Changes to a minibinder against S-adenosylmethionine decarboxylase proenzyme

A phenylalanine, set beside a proline in a loop, is the most distinctive residue of this site on the S-adenosylmethionine decarboxylase proenzyme from a Bdellovibrionales bacterium. Elsewhere the site mixes glutamates with hydrophobic patches. All structures and binding effects here are a model's presumably reasonable guesses, not measurements.

Target sequence: METQEIGEHYLLEFIGCNVLRLQECETIRPALVRAAKAGNASIVGEQFHQFTPFGVTGVLLLAESHISIHTWPEHALAAVDIFTCGDTMNPDRIVRELREYLEATEVQIRIMKRTQRVPEDDYSISS

Starting 64-residue binder: GIDPSEIPPEKVERIKMAMRILVQDGPPELREAVENAESIEDLEALSPELREYGRERYRRAMSQ

The predicted pose of the binder on its target:
């Protein structure tokens, strides 16, 4: 049996960000929307939460997938997850737009493939 | 930096209050600089120090 790729997760840590840009939903939300659009994502919904005294967690729902962000101003850090399905999005463009906005001095990127077992014969996968 | 024309004066005070809390366990010079900031330009001038403070805290948090 073969596995089938159904998408990719980009796990991103934007390190050494401009702390002033990590504080509030009113600045983070538009930046994430602009980056998603630059990466050819079609936004169908959003939800953001403002932490007190500072910091943001949020998600954009996309026609094909989603993007999430969580900020830690006290660490000068933003963590972003981009899940892609299909081949119409440009996640690298999203990363570049976010890095430019956040003024991050370093971006750590891990890409994890999401797979689904294609059923013709069942089998177990051992670690 | 941040475009000053996008930050109203009341937001400057809110940002300053958040920065006070953010640096409260940090170096005395940084705490004093945040306390003395009176404008968005003052806060933007502190961005490199704030960034380095945050980055150093992150490095310590990631060390095992």
């Amino acid at each position: 049996m073969e596995t089938q790729e159904i998408g990719e997760h980009y796990l991103l840590e934007f390190i050494g960000c401009n702390v002033l840009r990590l504080q509030e939903c009113e600045t983070i939300r538009p930046a994430l929307v602009r980056a998603a659009k630059a990466g050819n994502a079609s936004i169908v919904g959003e939800q953001f939460h403002q932490f007190t005294p500072f910091g943001v967690t949020g998600v954009l729902l996309l026609a094909e997938s989603h993007i999430s962000i969580h900020t830690w101003p006290e660490h000068a850090l933003a963590a972003v997850d981009i899940f892609t399905c299909g081949d119409t999005m440009n996640p690298d463009r999203i990363v570049r737009e976010l890095r430019e906005y956040l003024e991050a001095t370093e971006v750590q990127i891990r890409i994890m493939k999401r797979t689904q077992r294609v059923p013709e014969d069942d089998y177990s996968i051992s670690s | 930096g941040i475009d000053p024309s996008e930050i109203p004066p009341e937001k400057v005070e809110r940002i300053k209050m958040a920065m006070r809390i953010l640096v409260q366990d940090g170096p005395p010079e940084l705490r004093e600089a945040v306390e003395n900031a009176e404008s968005i330009e003052d806060l933007e001038a502190l961005s490199p120090e704030l960034r380095e403070y945050g980055r150093e805290r992150y490095r310590r948090a990631m060390s095992q």

The starting design, the first lead, meets the target mainly through helices 1 and 3. Each mutant is built on the current lead and compared with it, and every change is in the binder.

Mutant 1. Swap in R14->W and M19->R, and the binder is predicted to end up far weaker. In helix 1, R14 forms salt bridges with target E24 and E26, while M19 rests on target V19, L20 and Q23. The mutant has no reliable placement. Losing the bridges or bringing charge to a hydrophobic patch could each be responsible.

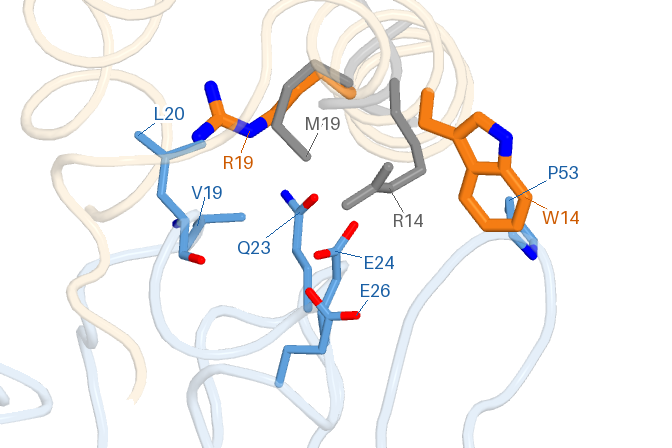
R14->W and M19->R, with old side chains gray and new ones orange, near target V19, L20, E24 and E26 in blue. Dashes in these pictures mark polar contacts in a single prediction; only those that persist from model to model count as bonds in the text.

Mutant 2. With K11->F and R51->Q, modelled engagement of the target intensifies greatly, and this becomes the current lead. In helix 1, F11 trades salt bridges to target E24 and E26 for packing against E24. In helix 3, Q51 keeps the hydrogen bond to the target G16 backbone, replaces the salt bridge to target E103 with a bond to its backbone, and adds contact with target C17 and N18. The binder shifts, bringing its I15 onto target L20 and Q23, so the gain may reflect the new seating.

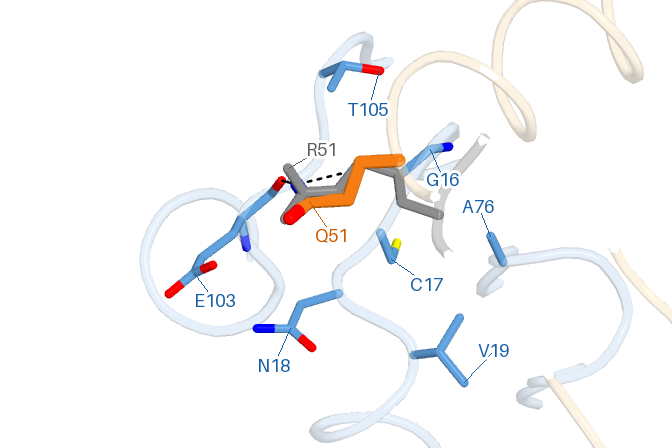
R51->Q beside target G16, C17, N18 and E103.

Mutant 3. I'd call M19->V with S47->F a heavy loser for predicted binding. M19 touches target V19, and S47 in helix 3 hydrogen-bonds to target N18. No trustworthy complex emerges. Valine has less reach and phenylalanine cannot make that bond, so either may matter.

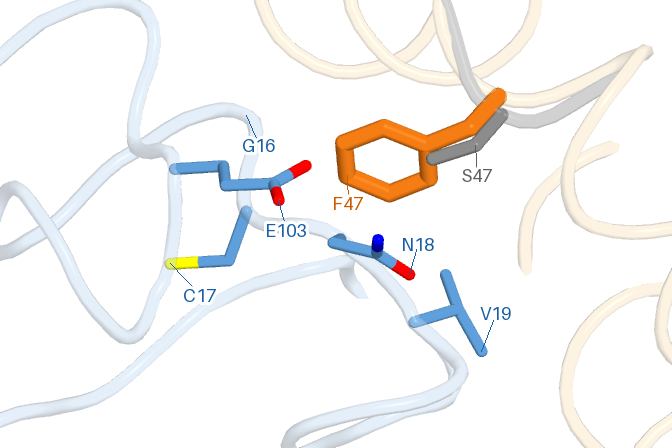
S47->F, overlaid on the earlier pose, near target N18 and V19.

Mutant 4. With I21->R, E49->R and Q51->R in place, the binder is expected to bind better, and all three carry forward. Position 21 in helix 1 still lies against target E74, and position 49 in helix 3 still has no lasting contact. R51 loses the bond to target G16, keeps the one to target E103 and adds packing on target T105. Extra positive charge plausibly suits this acidic site, though no single change is isolated.

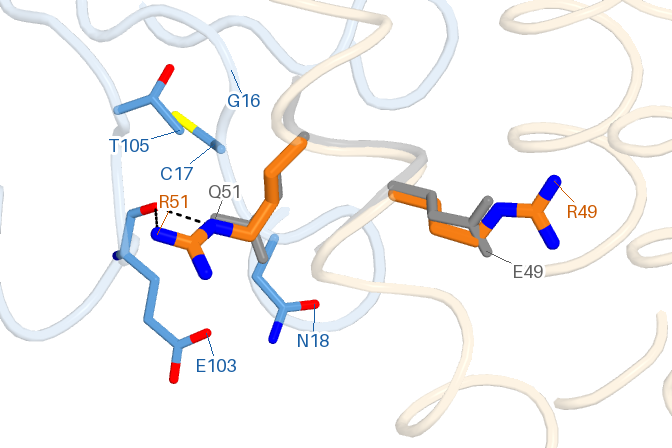
Q51->R and E49->R, with target G16, N18, E103 and T105.

Mutant 5. If M17->F, R21->F and R57->F go ahead, the current lead remains by far the better predicted binder. Its M17, in helix 1, covers target P53 and F54, R21 meets target E74, and R57, in helix 3, grazes target E74 and H75. The mutant docks differently, with F17 on target H66, F21 on target H9, L11 and D81, and F57 without a steady partner. The added rings may favor a competing surface.

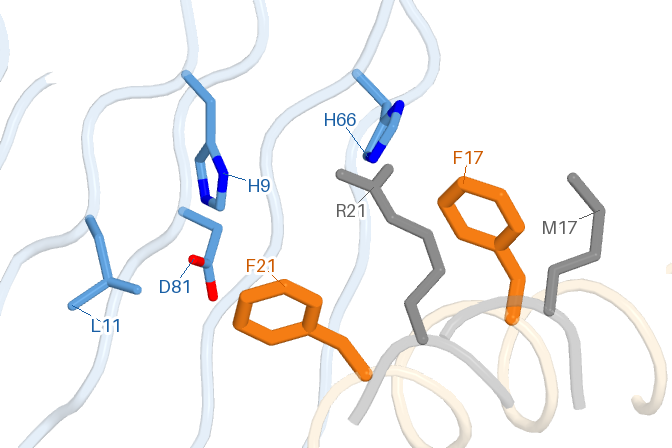
R21->F and M17->F near target H9, L11, H66 and D81, with the old binder overlaid on the new pose.

Mutant 6. Swap in R14->Q and G54->R, and computed binding ends up far weaker, with no dependable pose. R14 pairs with target E24 and touches target P53, while G54 in helix 3 skims target I15, G16 and A76. Glutamine removes a complementary charge, and arginine may not fit where glycine sits.

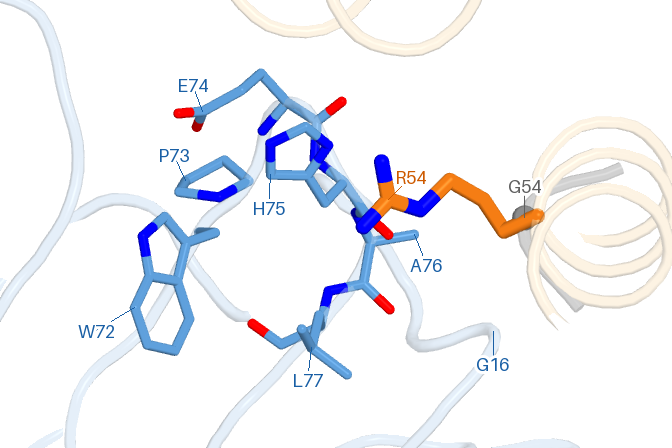
G54->R, overlaid on the earlier pose, near target G16, H75 and A76.

Mutant 7. With I2->L, R51->M and R55->Y, predicted engagement wanes sharply. I2, in the N-terminal loop, touches target T27, R51 spans the target loops around G16 and E103, and R55 in helix 3 lies on target I15 and T105. The mutant cannot be placed reliably, perhaps because it loses two arginines facing an acidic surface.

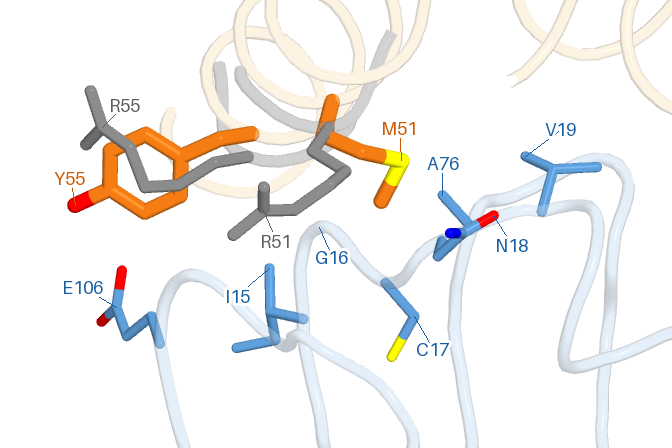
R51->M and R55->Y, overlaid on the earlier pose, near target I15, G16, N18 and E106.

Mutant 8. I'd call E44->Y with R59->K a large loss for modelled binding. In helix 3, E44 leans on target L20 and R59 forms a salt bridge with target E106. The mutant's placement is uncertain. Tyrosine could also pack and lysine keeps the charge, so the old contacts do not explain this result.

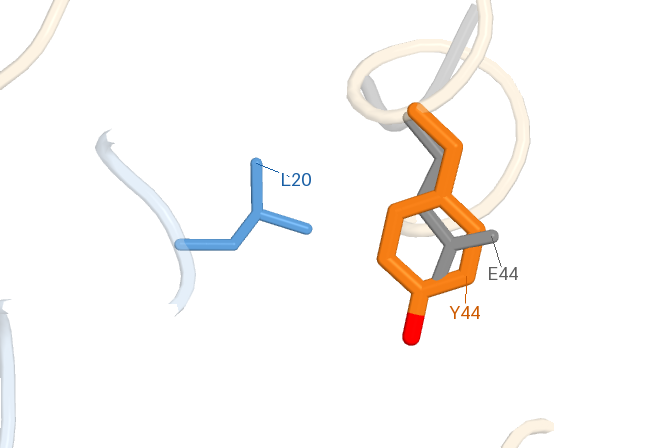
E44->Y, overlaid on the earlier pose, beside target L20.

Mutant 9. With G1->I and I2->T in place, the binder is expected to bind about the same, and neither change is kept. Position 1 moves its glancing contact from target R34 to T27, position 2 lets go of target T27, and binder I40 picks up target L20. The N-terminus seems to contribute little.

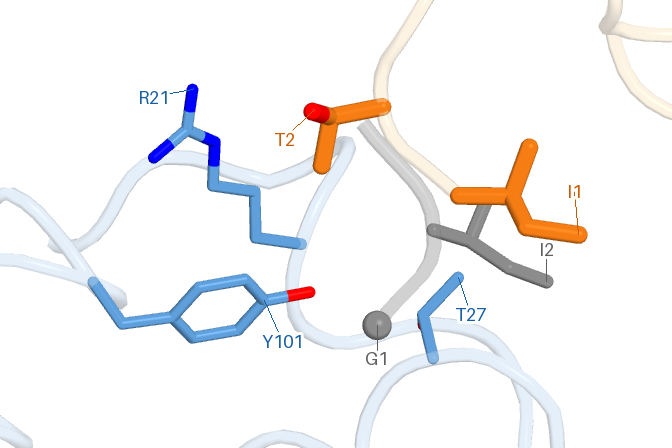
I2->T and G1->I near target R21, T27 and Y101, with the old binder overlaid on the new pose.

Mutant 10. If G1->N and R51->E go ahead, the current lead stays far ahead in predicted binding. The mutant sits differently, with N1 against target I111 and K113. E51 leaves the arginine's site to touch target S65, hydrogen-bond to target H66 and pair with target R114. Repulsion from target E103 may disfavor the earlier seat.

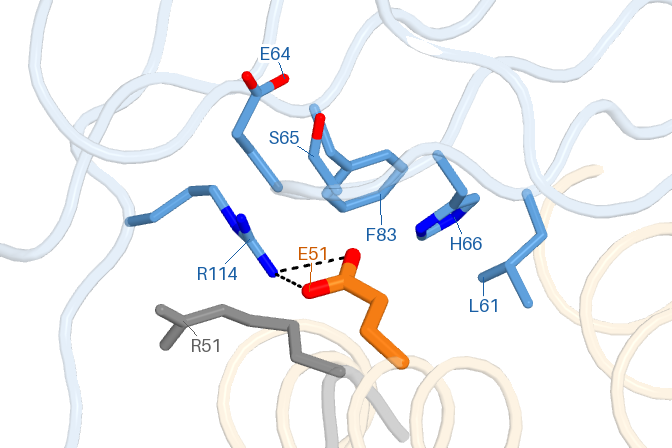
R51->E near target S65, H66 and R114, with the old binder overlaid on the new pose.

Mutant 11. Swap in F11->K and A61->L, and the result is a stronger predicted binder, now the current lead. Where F11 only brushes target E24, K11 packs there and restores salt bridges to target E24 and E26. Binder I40 gains target L20, while Y58 loses target E13. Position 61 in helix 3 has no steady contact either way, so lysine is the likelier cause, but it is not tested alone.

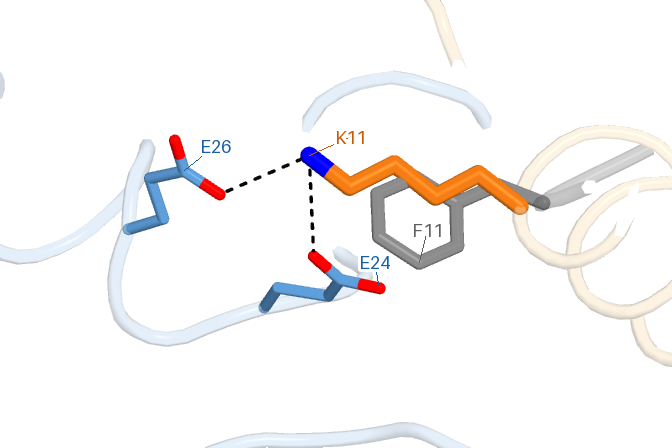
F11->K beside target E24 and E26.

Mutant 12. With M17->I and Y58->I, computed engagement wanes. I17 keeps target F54 but loses P53, and I58 in helix 3 keeps target I15 but loses L77. Binder M62 gains target Q108, apparently too little to offset the shorter reach of the isoleucines.

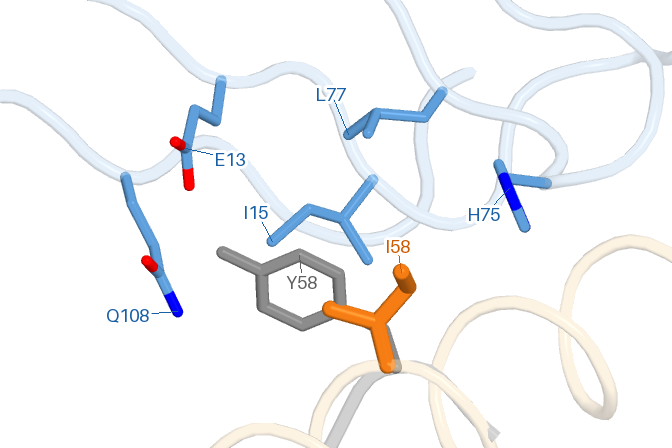
Y58->I among target E13, I15, H75, L77 and Q108.

Mutant 13. I'd call I15->V with S47->Q about neutral for predicted binding, so the current lead stands. In helix 1, V15 gives up packing on target L20 and Q23 but hydrogen-bonds to Q23 through its backbone. Q47 trades the bond to target N18 for one to the target V19 backbone and lies against target N18 and L20. Binder M19 also reaches target L20, and the gains seem to balance the losses.

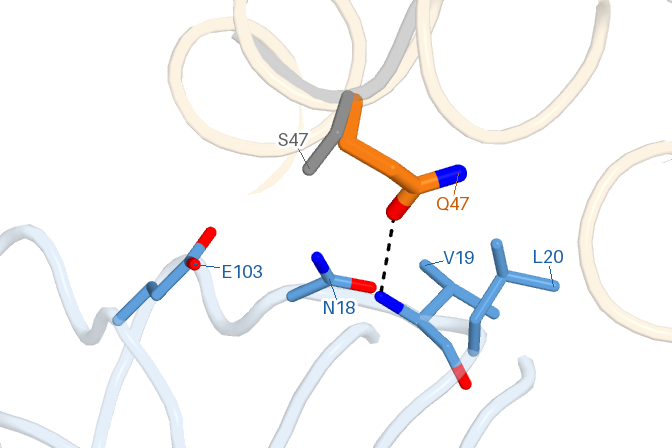
S47->Q beside target N18, V19 and L20.

Mutant 14. With R51->L and R59->Y in place, the binder is expected to bind worse. L51 holds only target C17 and N18, dropping G16, E103 and T105. Y59 replaces the salt bridge to target E106 with packing there and hydrogen bonds to target E106 and Q108. Lost charge at either position, or lost reach at 51, may be the cost.

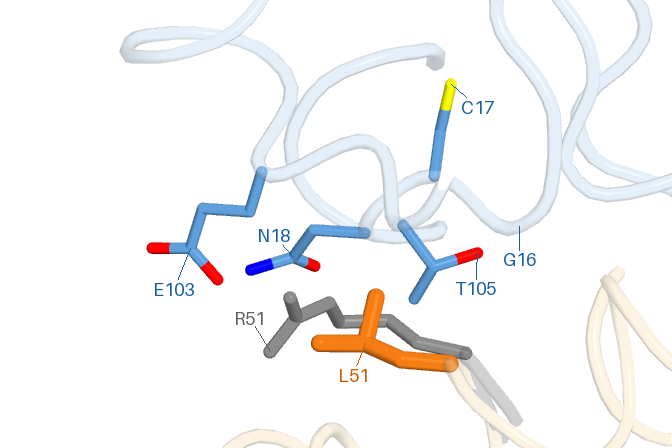
R51->L with target G16, C17, N18, E103 and T105.

Mutant 15. If R21->I and S47->Y go ahead, the current lead remains much the better modelled binder. Its R21 meets target E74 and its S47 bonds to target N18, whereas the mutant finds no convincing seat. Earlier leads dock with I21, so I suspect the ring at 47, as in mutant 3.

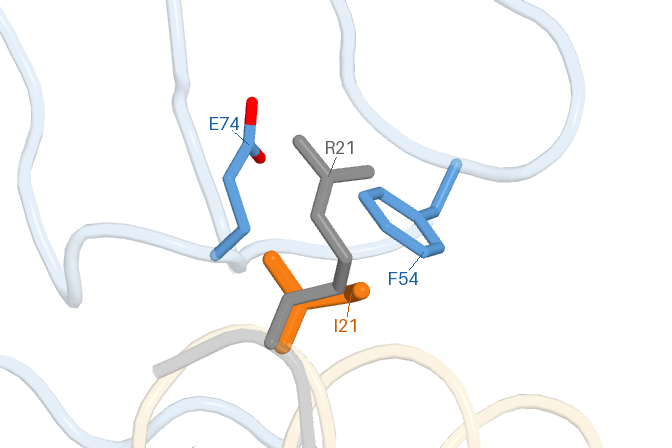
R21->I, overlaid on the earlier pose, near target F54 and E74.

Mutant 16. Swap in R51->H and Y58->V, and predicted binding ends up far weaker, with no credible pose. Histidine probably cannot span target G16 to T105 as arginine does, and valine may be too small to cover both target I15 and L77.

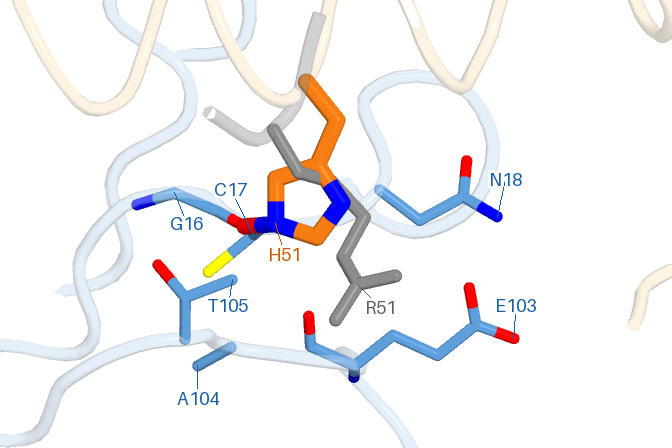
R51->H with target G16, N18, E103 and T105.

Mutant 17. With K11->E, M17->Y and R21->L, modelled engagement wanes steeply. Y17 still touches target P53 and F54, and L21 still touches target E74. E11, however, replaces the salt bridges with a negative charge close to target E24. The binder shifts and its I15 leaves target L20. Repulsion is a plausible cause, though not an isolated one.

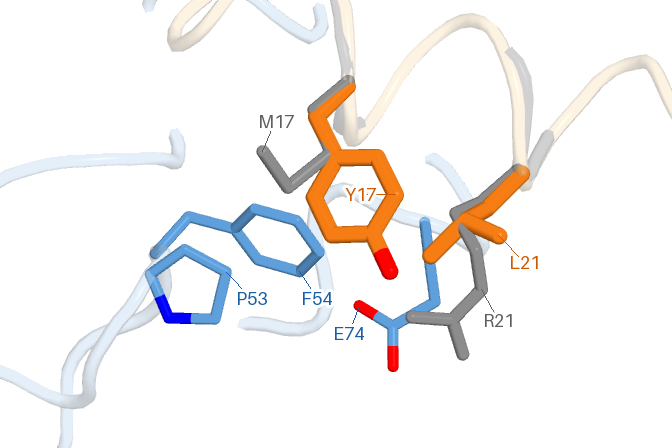
M17->Y and R21->L beside target P53, F54 and E74.

The best design is mutant 11, which has a confidently modelled interface and is predicted to bind far better than the start. Its net changes are I21->R, E49->R and A61->L, since positions 11 and 51 return to their starting residues.

Final sequence: GIDPSEIPPEKVERIKMAMRRLVQDGPPELREAVENAESIEDLEALSPRLREYGRERYRRLMSQ

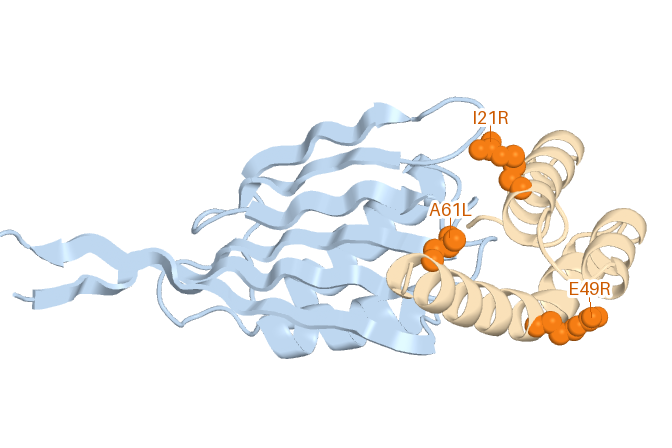
The final complex, with the target pale blue, the binder pale orange and side chains that differ from the start as orange spheres.

The predictions favor positive side chains facing the target's glutamates: binder K11 at target E24 and E26, R14 at E24, R21 at E74 and R59 at E106. Binder position 51 seems to need a long hydrogen-bond donor, arginine or glutamine, that reaches the target E103 backbone.

They also favor hydrophobic cover. Binder M17 and A18 lie on target F54, M19 on target V19, and L22 along target E74 to A76. Binder I15, I40 and L43 surround target L20, and the large ring of Y58 spans target I15 and L77. Binder position 47 accepts a polar serine or glutamine, and the N-terminus appears tolerant.

They disfavor acids at binder positions 11 and 51, aromatic rings at 47, loss of R14, smaller side chains at 58 and possibly bulk at 54. Each of these is an inference, because every mutant combines several changes.